The target is an extensin-like C-terminal domain-containing protein, or possibly one domain of it: MNRLAVCAAVTVSAIALSAGQAATADPSPGRHGQAARHHAPAKPASESARLARSVLNAKGITYAKAHVSGTDKASLPQQNLVDVSNERLAKTSPWGHKKGARVALDTRMLNGVLRLGTQYHYKFEISEFVGGRHSRTSKHYAGRAVDVTWINGRHVGKRADHRGLMNACRKLGATLVLGPGDKDHDTHVHCQW

The starting design is a 93-residue minibinder: MKSKEYKDAIEEIKELAKDMVDLSGLGGEEIEILSDWYDGGDDTVEEMIELVKNMIKTIKEKKEENPDADQDKYDELISLLEKALEELEKEAQ

Predicted complex (target, then binder):
């Protein structure tokens, strides 16, 4: 899949070549910049880009503004979605087990996150997609997981209705859902697809 | 090899994090990683030192950014993380 996306990145030199460009009225300005514009035809948005844009536009979904494991704005969850909405890969943090990697966001995960808001009407805060620090085999590093710290104005572990959101993740096809009552998940919900 | 003093500090951090709502987004997955390391998690001691140093720095910055928040709880969290770091550094020797 990613190899096909790379092959779709078209770099076209000014092939046609010389007669029009040999009308090189070359005043030495950057004629190459003009040729580059003609080589980038518009493509339909990918499903992941469309879903990421939809999540960004959803009212009621908010995003953590920091990682506790370090400082890196490029790997914050909102920035992960911005990158994917622009047909780029989400960036992991420059620490931990998958430093500075570029990761696709899974469309099942993106659809689940969107529908938590649009179908189940939760307002919630996402703390991480692929950024921050996770275990070596974490599905966060595969772009298949989301962490949630606030639900309907209450913190997970501080009277948030975490069970309702956890059940909604399961109904939306999540393959693993962890939260308060599970080992070391007292302050967030983890859903993965 | 892993010290009981480390484990005790992490357990206190877990209880403290439940009370620190102004640290939203802090401590969820990172606390799990700190706890799992004692119980056989897959991080090296050097990776754990990197994590804890970064956490201390971030929490100090949040303390400065939030002067109206409970400064004693921030200081307690920083102190517990510094204890955990000390134990990790002993193990790395």

The site consists largely of target loops. It offers exposed hydrophobic side chains at Val68, Trp95 and Trp150, basic residues including Lys99, Arg133, Arg136 and Lys158, and acidic ones including Glu125, Glu128, Asp184 and Asp186. The binder meets it with three helices and their connecting loops. All structures and effects on binding described here are computed, and none is measured. Each round compares one binder mutation with the baseline, the best design up to that point.

For binding to the target, arginine in place of Lys18 is predicted to be inconsequential. Either side chain extends from the binder's first helix to form a salt bridge with target Asp186. Both are long and positively charged, which probably makes them interchangeable here. The baseline keeps its lysine.

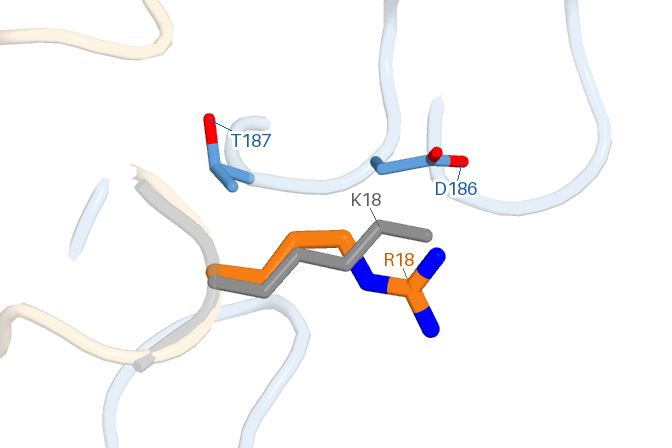
Arginine in place of Lys18 near target Asp186 and Thr187, with the old side chain in gray, the new one in orange and target residues in blue. Each close-up shows one of several predicted models, with close polar atoms joined by dashes; a bond that most other predictions lack is treated as absent in the text.

Once leucine is introduced in place of Glu47, the modelled interaction weakens sharply. The glutamate, in the third helix, forms a salt bridge with target Arg136 and hydrogen-bonds through its backbone to Arg133. Leucine has no charge to offer this basic patch, and the variant cannot be placed reliably on the target.

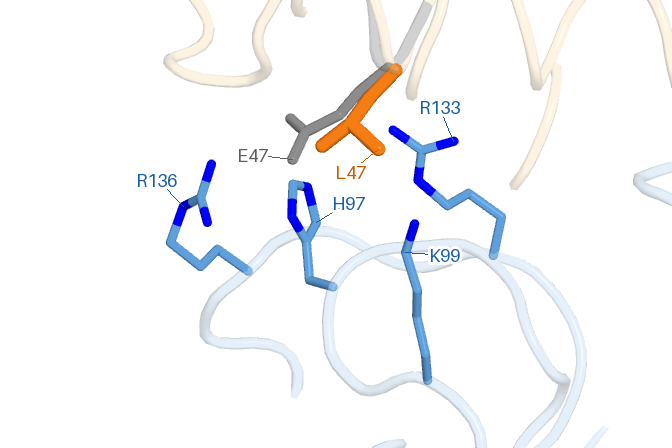
Leucine in place of Glu47, overlaid on the earlier pose, with target His97, Lys99, Arg133 and Arg136.

If the binder takes asparagine in place of Glu47, its complex is expected to form far less readily. Again no dependable binding arrangement emerges. Asparagine can hydrogen-bond, but it is shorter than glutamate and neutral, so polarity alone appears insufficient beside the target's arginines.

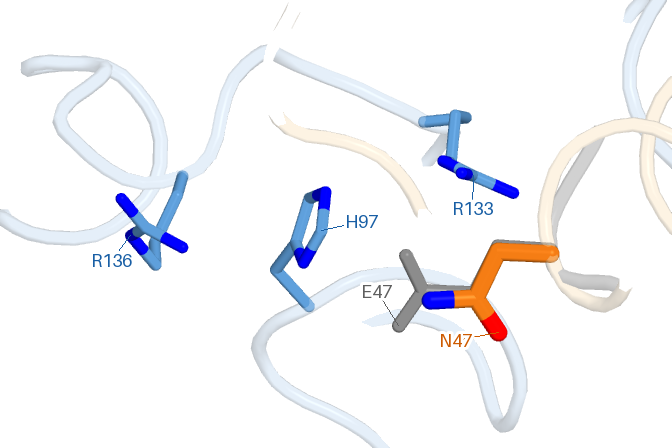
Asparagine in place of Glu47, with target His97, Arg133 and Arg136.

Isoleucine in place of Glu47 is computed to be very harmful to binding, and it too leaves the binder's position uncertain. All three replacements remove the carboxylate that pairs with target Arg136, which suggests that the negative charge is what matters. Glu47 stays.

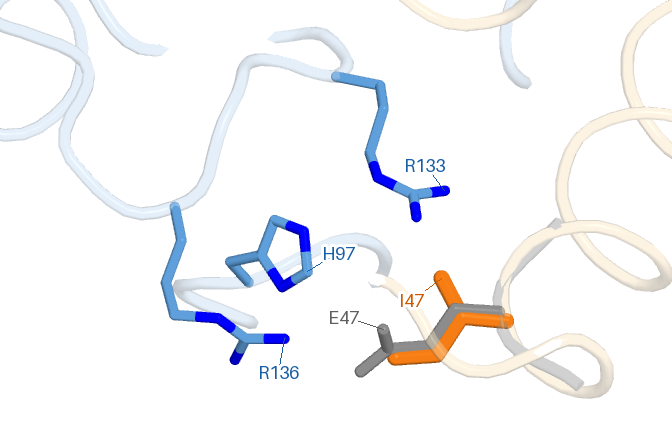
Isoleucine in place of Glu47, overlaid on the earlier pose, with target His97, Arg133 and Arg136.

With aspartate in place of Glu61, the predicted interaction persists essentially unaltered. This third-helix glutamate only grazes target Thr71, and the shorter aspartate makes no lasting contact. There seems to be little to lose at this edge of the interface, and the mutation is not kept.

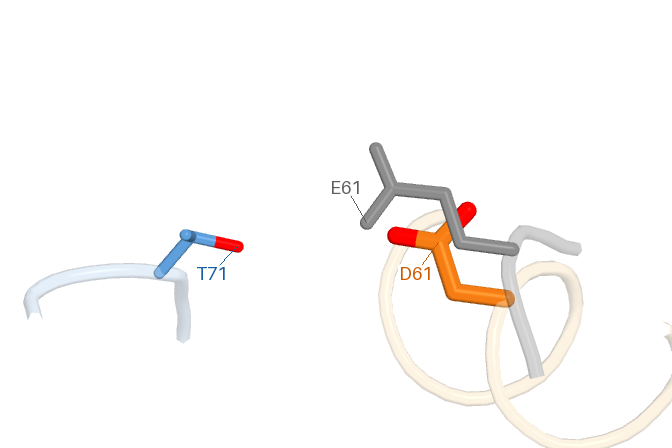
Aspartate in place of Glu61, with target Thr71.

Given alanine in place of Leu26, the complex is predicted to form about as readily. The leucine, in the second helix, rests against target Val68, whereas alanine merely brushes Val68, Ser127 and Glu128. Binder Thr58 meanwhile gains a hydrogen bond to the backbone of target Gly70, which may offset the lost packing. The baseline is unchanged.

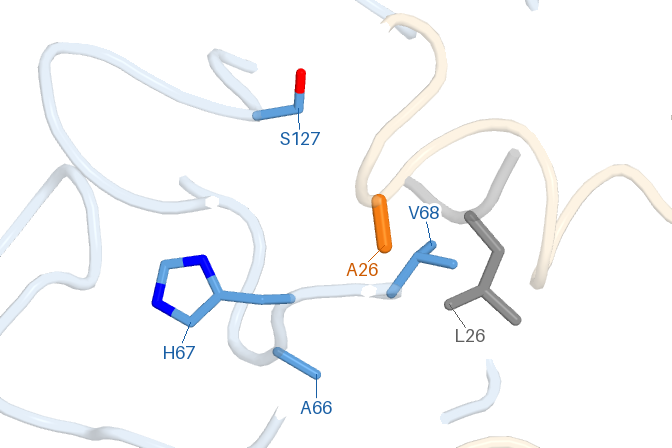
Alanine in place of Leu26, with target Ala66, His67, Val68 and Ser127.

For binding to the target, glutamine in place of Glu30 is predicted to be severely detrimental. This second-helix glutamate lies against target Val68 and hydrogen-bonds to the side chain and backbone of Ser69, though it also sits near the like charge of Glu128. Glutamine should remove that repulsion and still hydrogen-bond, yet the variant finds no credible placement. The contacts do not explain why.

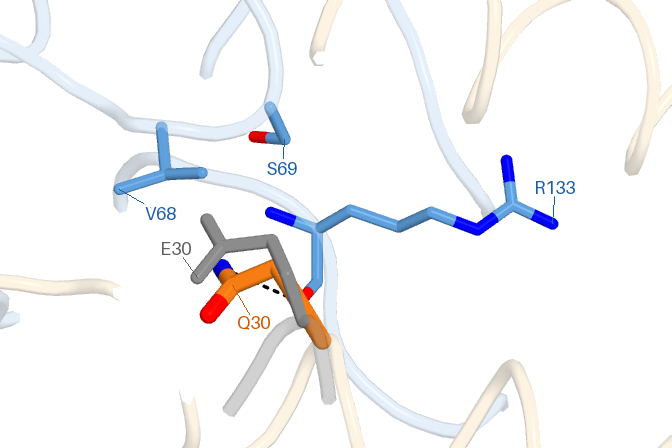
Glutamine in place of Glu30, with target Val68, Ser69 and Arg133.

Once aspartate is introduced in place of Ser24, the modelled interaction strengthens. The serine, in the loop after the first helix, only skims target Glu125, Thr149, Trp150 and His155. Aspartate brings a negative charge close to Glu125, which would ordinarily be unfavorable, so the benefit may be indirect. Binder Glu30 and Thr58 gain hydrogen bonds to the backbones of target Arg133 and Gly70 respectively, and binder Glu61 bonds to target Thr71, although binder Glu47 and Asn54 give up hydrogen bonds. Asp24 enters the baseline.

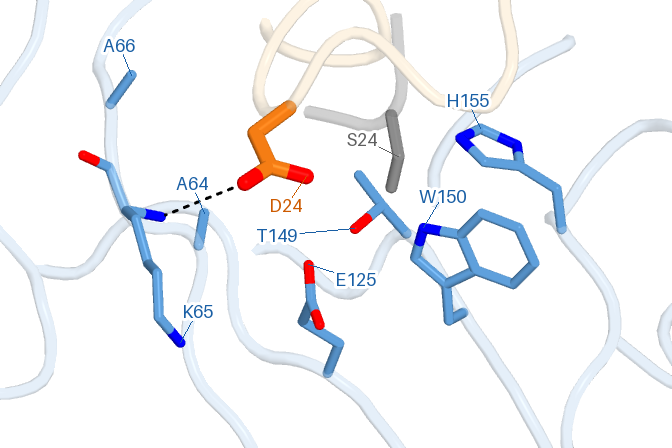
Aspartate in place of Ser24, with target residues including Glu125, Thr149, Trp150 and His155.

If the binder takes isoleucine in place of Thr58, its complex is expected to form much less readily. The threonine, in the third helix, both touches target Val68 and hydrogen-bonds to the backbone of Gly70. Isoleucine is similarly branched but bulkier and lacks the hydroxyl, which may be why the variant has no well-defined position on the target.

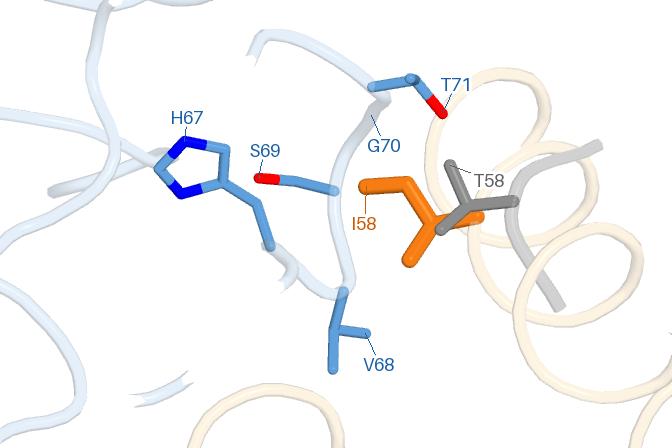
Isoleucine in place of Thr58, overlaid on the earlier pose, with the target loop from His67 to Thr71.

Isoleucine in place of Glu30 is computed to be highly beneficial to binding. The side chain gives up its hydrogen bonds to target Ser69 and Arg133 and its proximity to Glu128, keeping only its contact with Val68. The whole binder shifts: its Leu26 now meets target Ala66 and His67, its Asp24 hydrogen-bonds to target Trp150, and its Glu29 leaves target His134. Since glutamine fared badly on the earlier baseline, removing the charge is unlikely to be the whole explanation. More plausibly, a hydrophobic side chain suits Val68 and lets the binder settle differently. Ile30 joins Asp24 in the baseline.

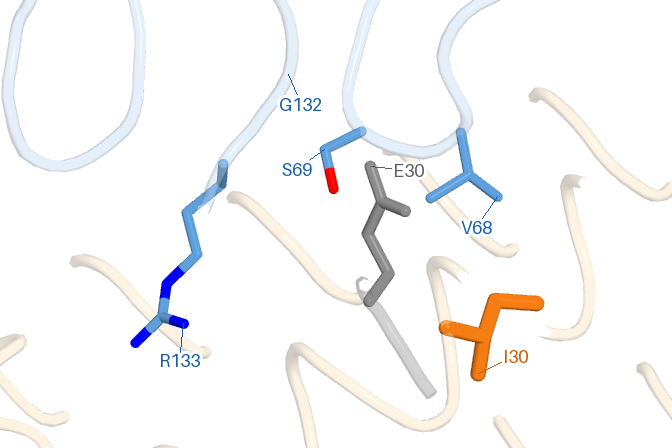
Isoleucine in place of Glu30, with target Val68, Ser69, Gly132 and Arg133.

With serine in place of Leu51, the predicted interaction weakens greatly. In the shifted arrangement, this third-helix leucine lies against target Trp95 and Arg133. A small polar side chain probably cannot fill the space between the indole ring and the long arginine, and no reliable complex emerges.

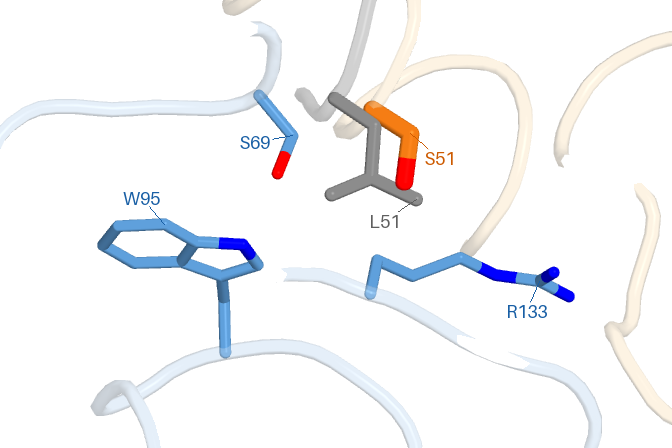
Serine in place of Leu51, with target Ser69, Trp95 and Arg133.

Given glutamate in place of Asp36, the complex is predicted to form far less readily. The aspartate, in the second helix, now forms a salt bridge with target Arg133 and sits snugly against both it and Ser135. Glutamate preserves the salt bridge and the Ser135 contact but loses the close fit to Arg133, and binder Lys18 parts from target Asp186. The extra methylene may displace the binder enough to disturb distant contacts, so Asp36 stays.

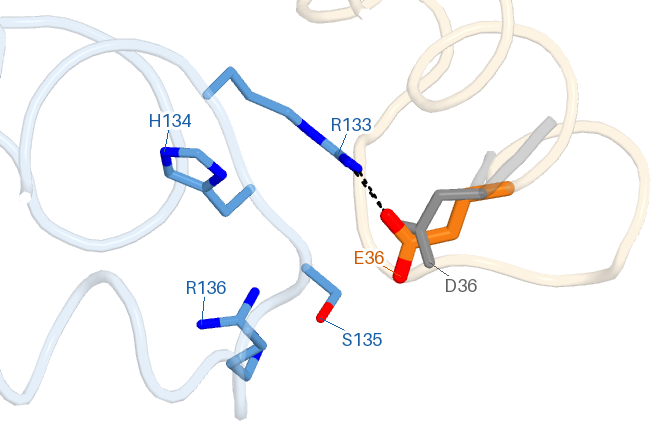
Glutamate in place of Asp36, with target Arg133, His134, Ser135 and Arg136.

For binding to the target, valine in place of Asp43 is predicted to be very harmful. From the loop before the third helix, the aspartate hydrogen-bonds to target His97 and forms a salt bridge with Arg133. Valine can do neither and has only glancing contact with Arg133. Binder Glu47 also loses the salt bridge it now makes with target Lys99, suggesting that these acidic residues support one another in the basic patch.

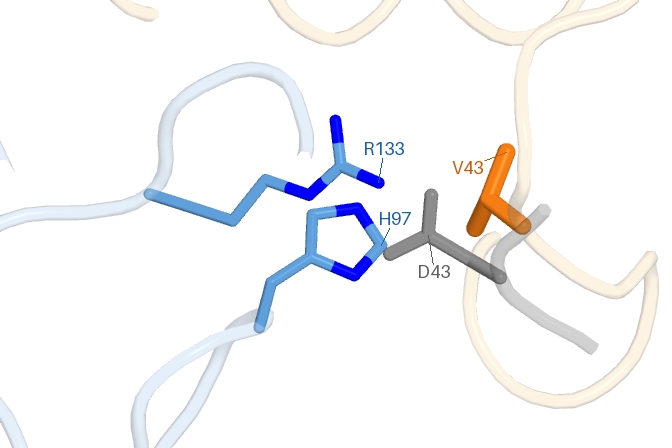
Valine in place of Asp43, with target His97 and Arg133.

Once isoleucine is introduced in place of Thr58, this time on the baseline carrying Ile30, the modelled interaction weakens. Here the threonine hydrogen-bonds to the backbone of target Val68. Isoleucine lies against Val68 and Gly70 but cannot make that bond, and binder Glu32 loses its hydrogen bond to target His185. In both arrangements, a hydroxyl able to reach this loop's backbone seems to be worth more than added hydrophobic bulk.

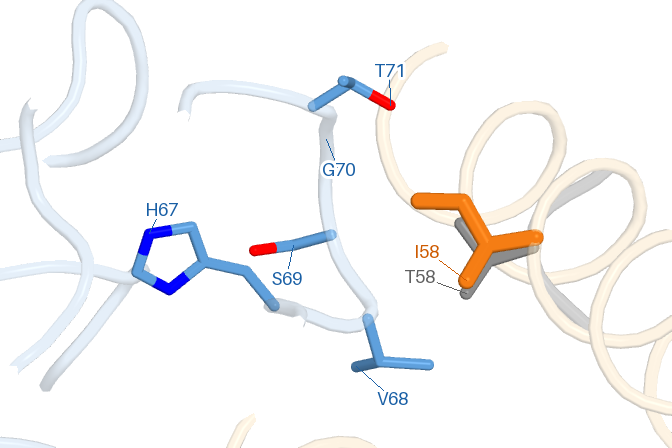
Isoleucine in place of Thr58, with target His67, Val68, Ser69, Gly70 and Thr71.

If the binder takes proline in place of Gly25, its complex is expected to form less readily. Either loop residue makes only slight contact with the target, around Thr149. However, the salt bridges from binder Lys18 to target Asp186 and from binder Asp19 to target Lys158 both disappear. Proline restricts the backbone, and may thereby alter how the first helix is presented.

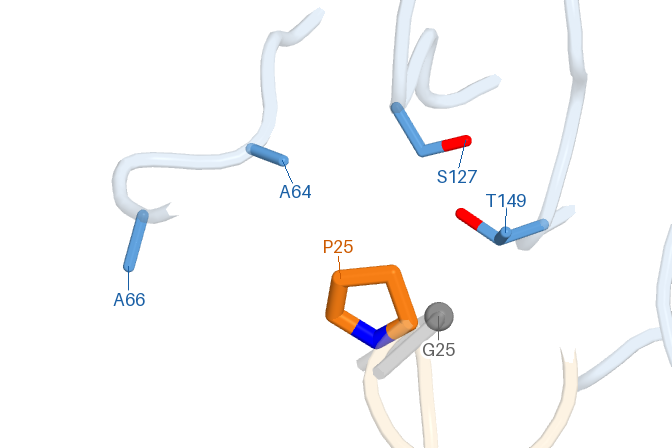
Proline in place of Gly25, with target Ala64, Ala66, Ser127 and Thr149.

Leucine in place of Asp24 is computed to be harmful to binding. The hydrogen bond to target Trp150 is lost, and leucine lies instead against His155, Gly157, Lys158 and Thr187. Although this ends the close approach to target Glu125, it also breaks the salt bridges of binder Lys18 and Asp19. Aspartate, which is retained, may serve mainly to position the loop.

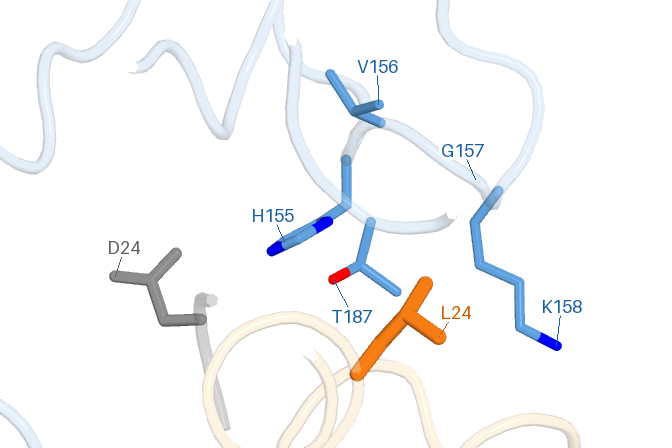
Leucine in place of Asp24, with the old binder overlaid on the new pose, beside target His155, Gly157, Lys158 and Thr187.

With serine in place of Ala17, the predicted interaction weakens. This first-helix alanine hardly reaches target Thr187, while the serine hydrogen-bonds through its backbone to Lys158. Binder Asp19 loses its salt bridge to that lysine, and binder Val21 comes away from target Trp150. The new bond apparently does not repay these losses, and the baseline stands.

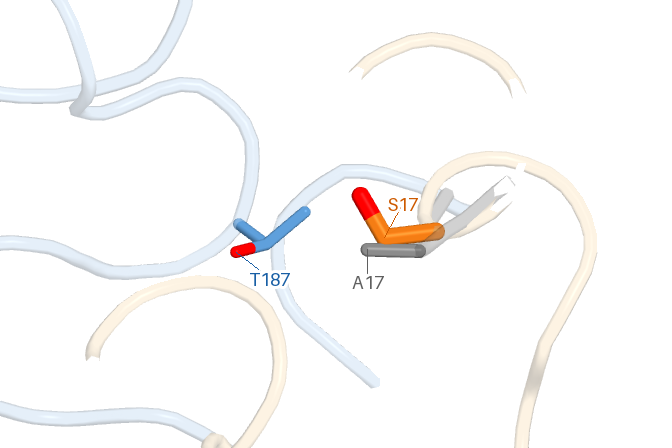
Serine in place of Ala17, with target Thr187.

The best design overall carries aspartate in place of Ser24 and isoleucine in place of Glu30. Its modelled interface is confident, and it is predicted to bind far better than the starting design: MKSKEYKDAIEEIKELAKDMVDLDGLGGEIIEILSDWYDGGDDTVEEMIELVKNMIKTIKEKKEENPDADQDKYDELISLLEKALEELEKEAQ

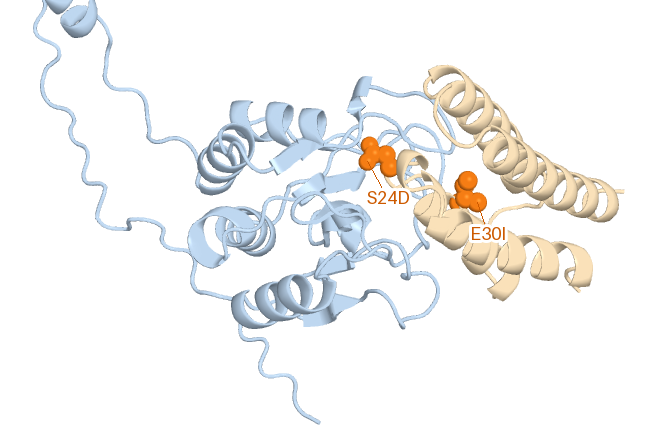
The final complex, with the target in pale blue, the binder in pale orange and the side chains that differ from the start as orange spheres.

Against this target, the predictions favor a binder that joins hydrophobic contacts to precisely placed acidic residues. Target Val68 is best met by isoleucine at binder position 30, with threonine at 58 bonding to the loop backbone, while target Trp95 and Arg133 call for a sizeable hydrophobic residue such as Leu51. The basic patch around target His97, Lys99 and Arg133 favors aspartate at binder positions 36 and 43 and glutamate at 47. Near target Trp150, aspartate at 24 is preferred to serine or leucine, and either lysine or arginine at 18 can pair with target Asp186. Positions 26 and 61 appear tolerant, though they were varied only on the starting design.

The predictions argue against neutral residues at 43 or 47, a longer acid at 36, glutamine at 30, a small polar residue at 51 and loss of the hydroxyl at 58. They also disfavor mutations in the first helix and its loop, such as serine at 17, leucine at 24 or proline at 25, that gain local contacts at the expense of established salt bridges.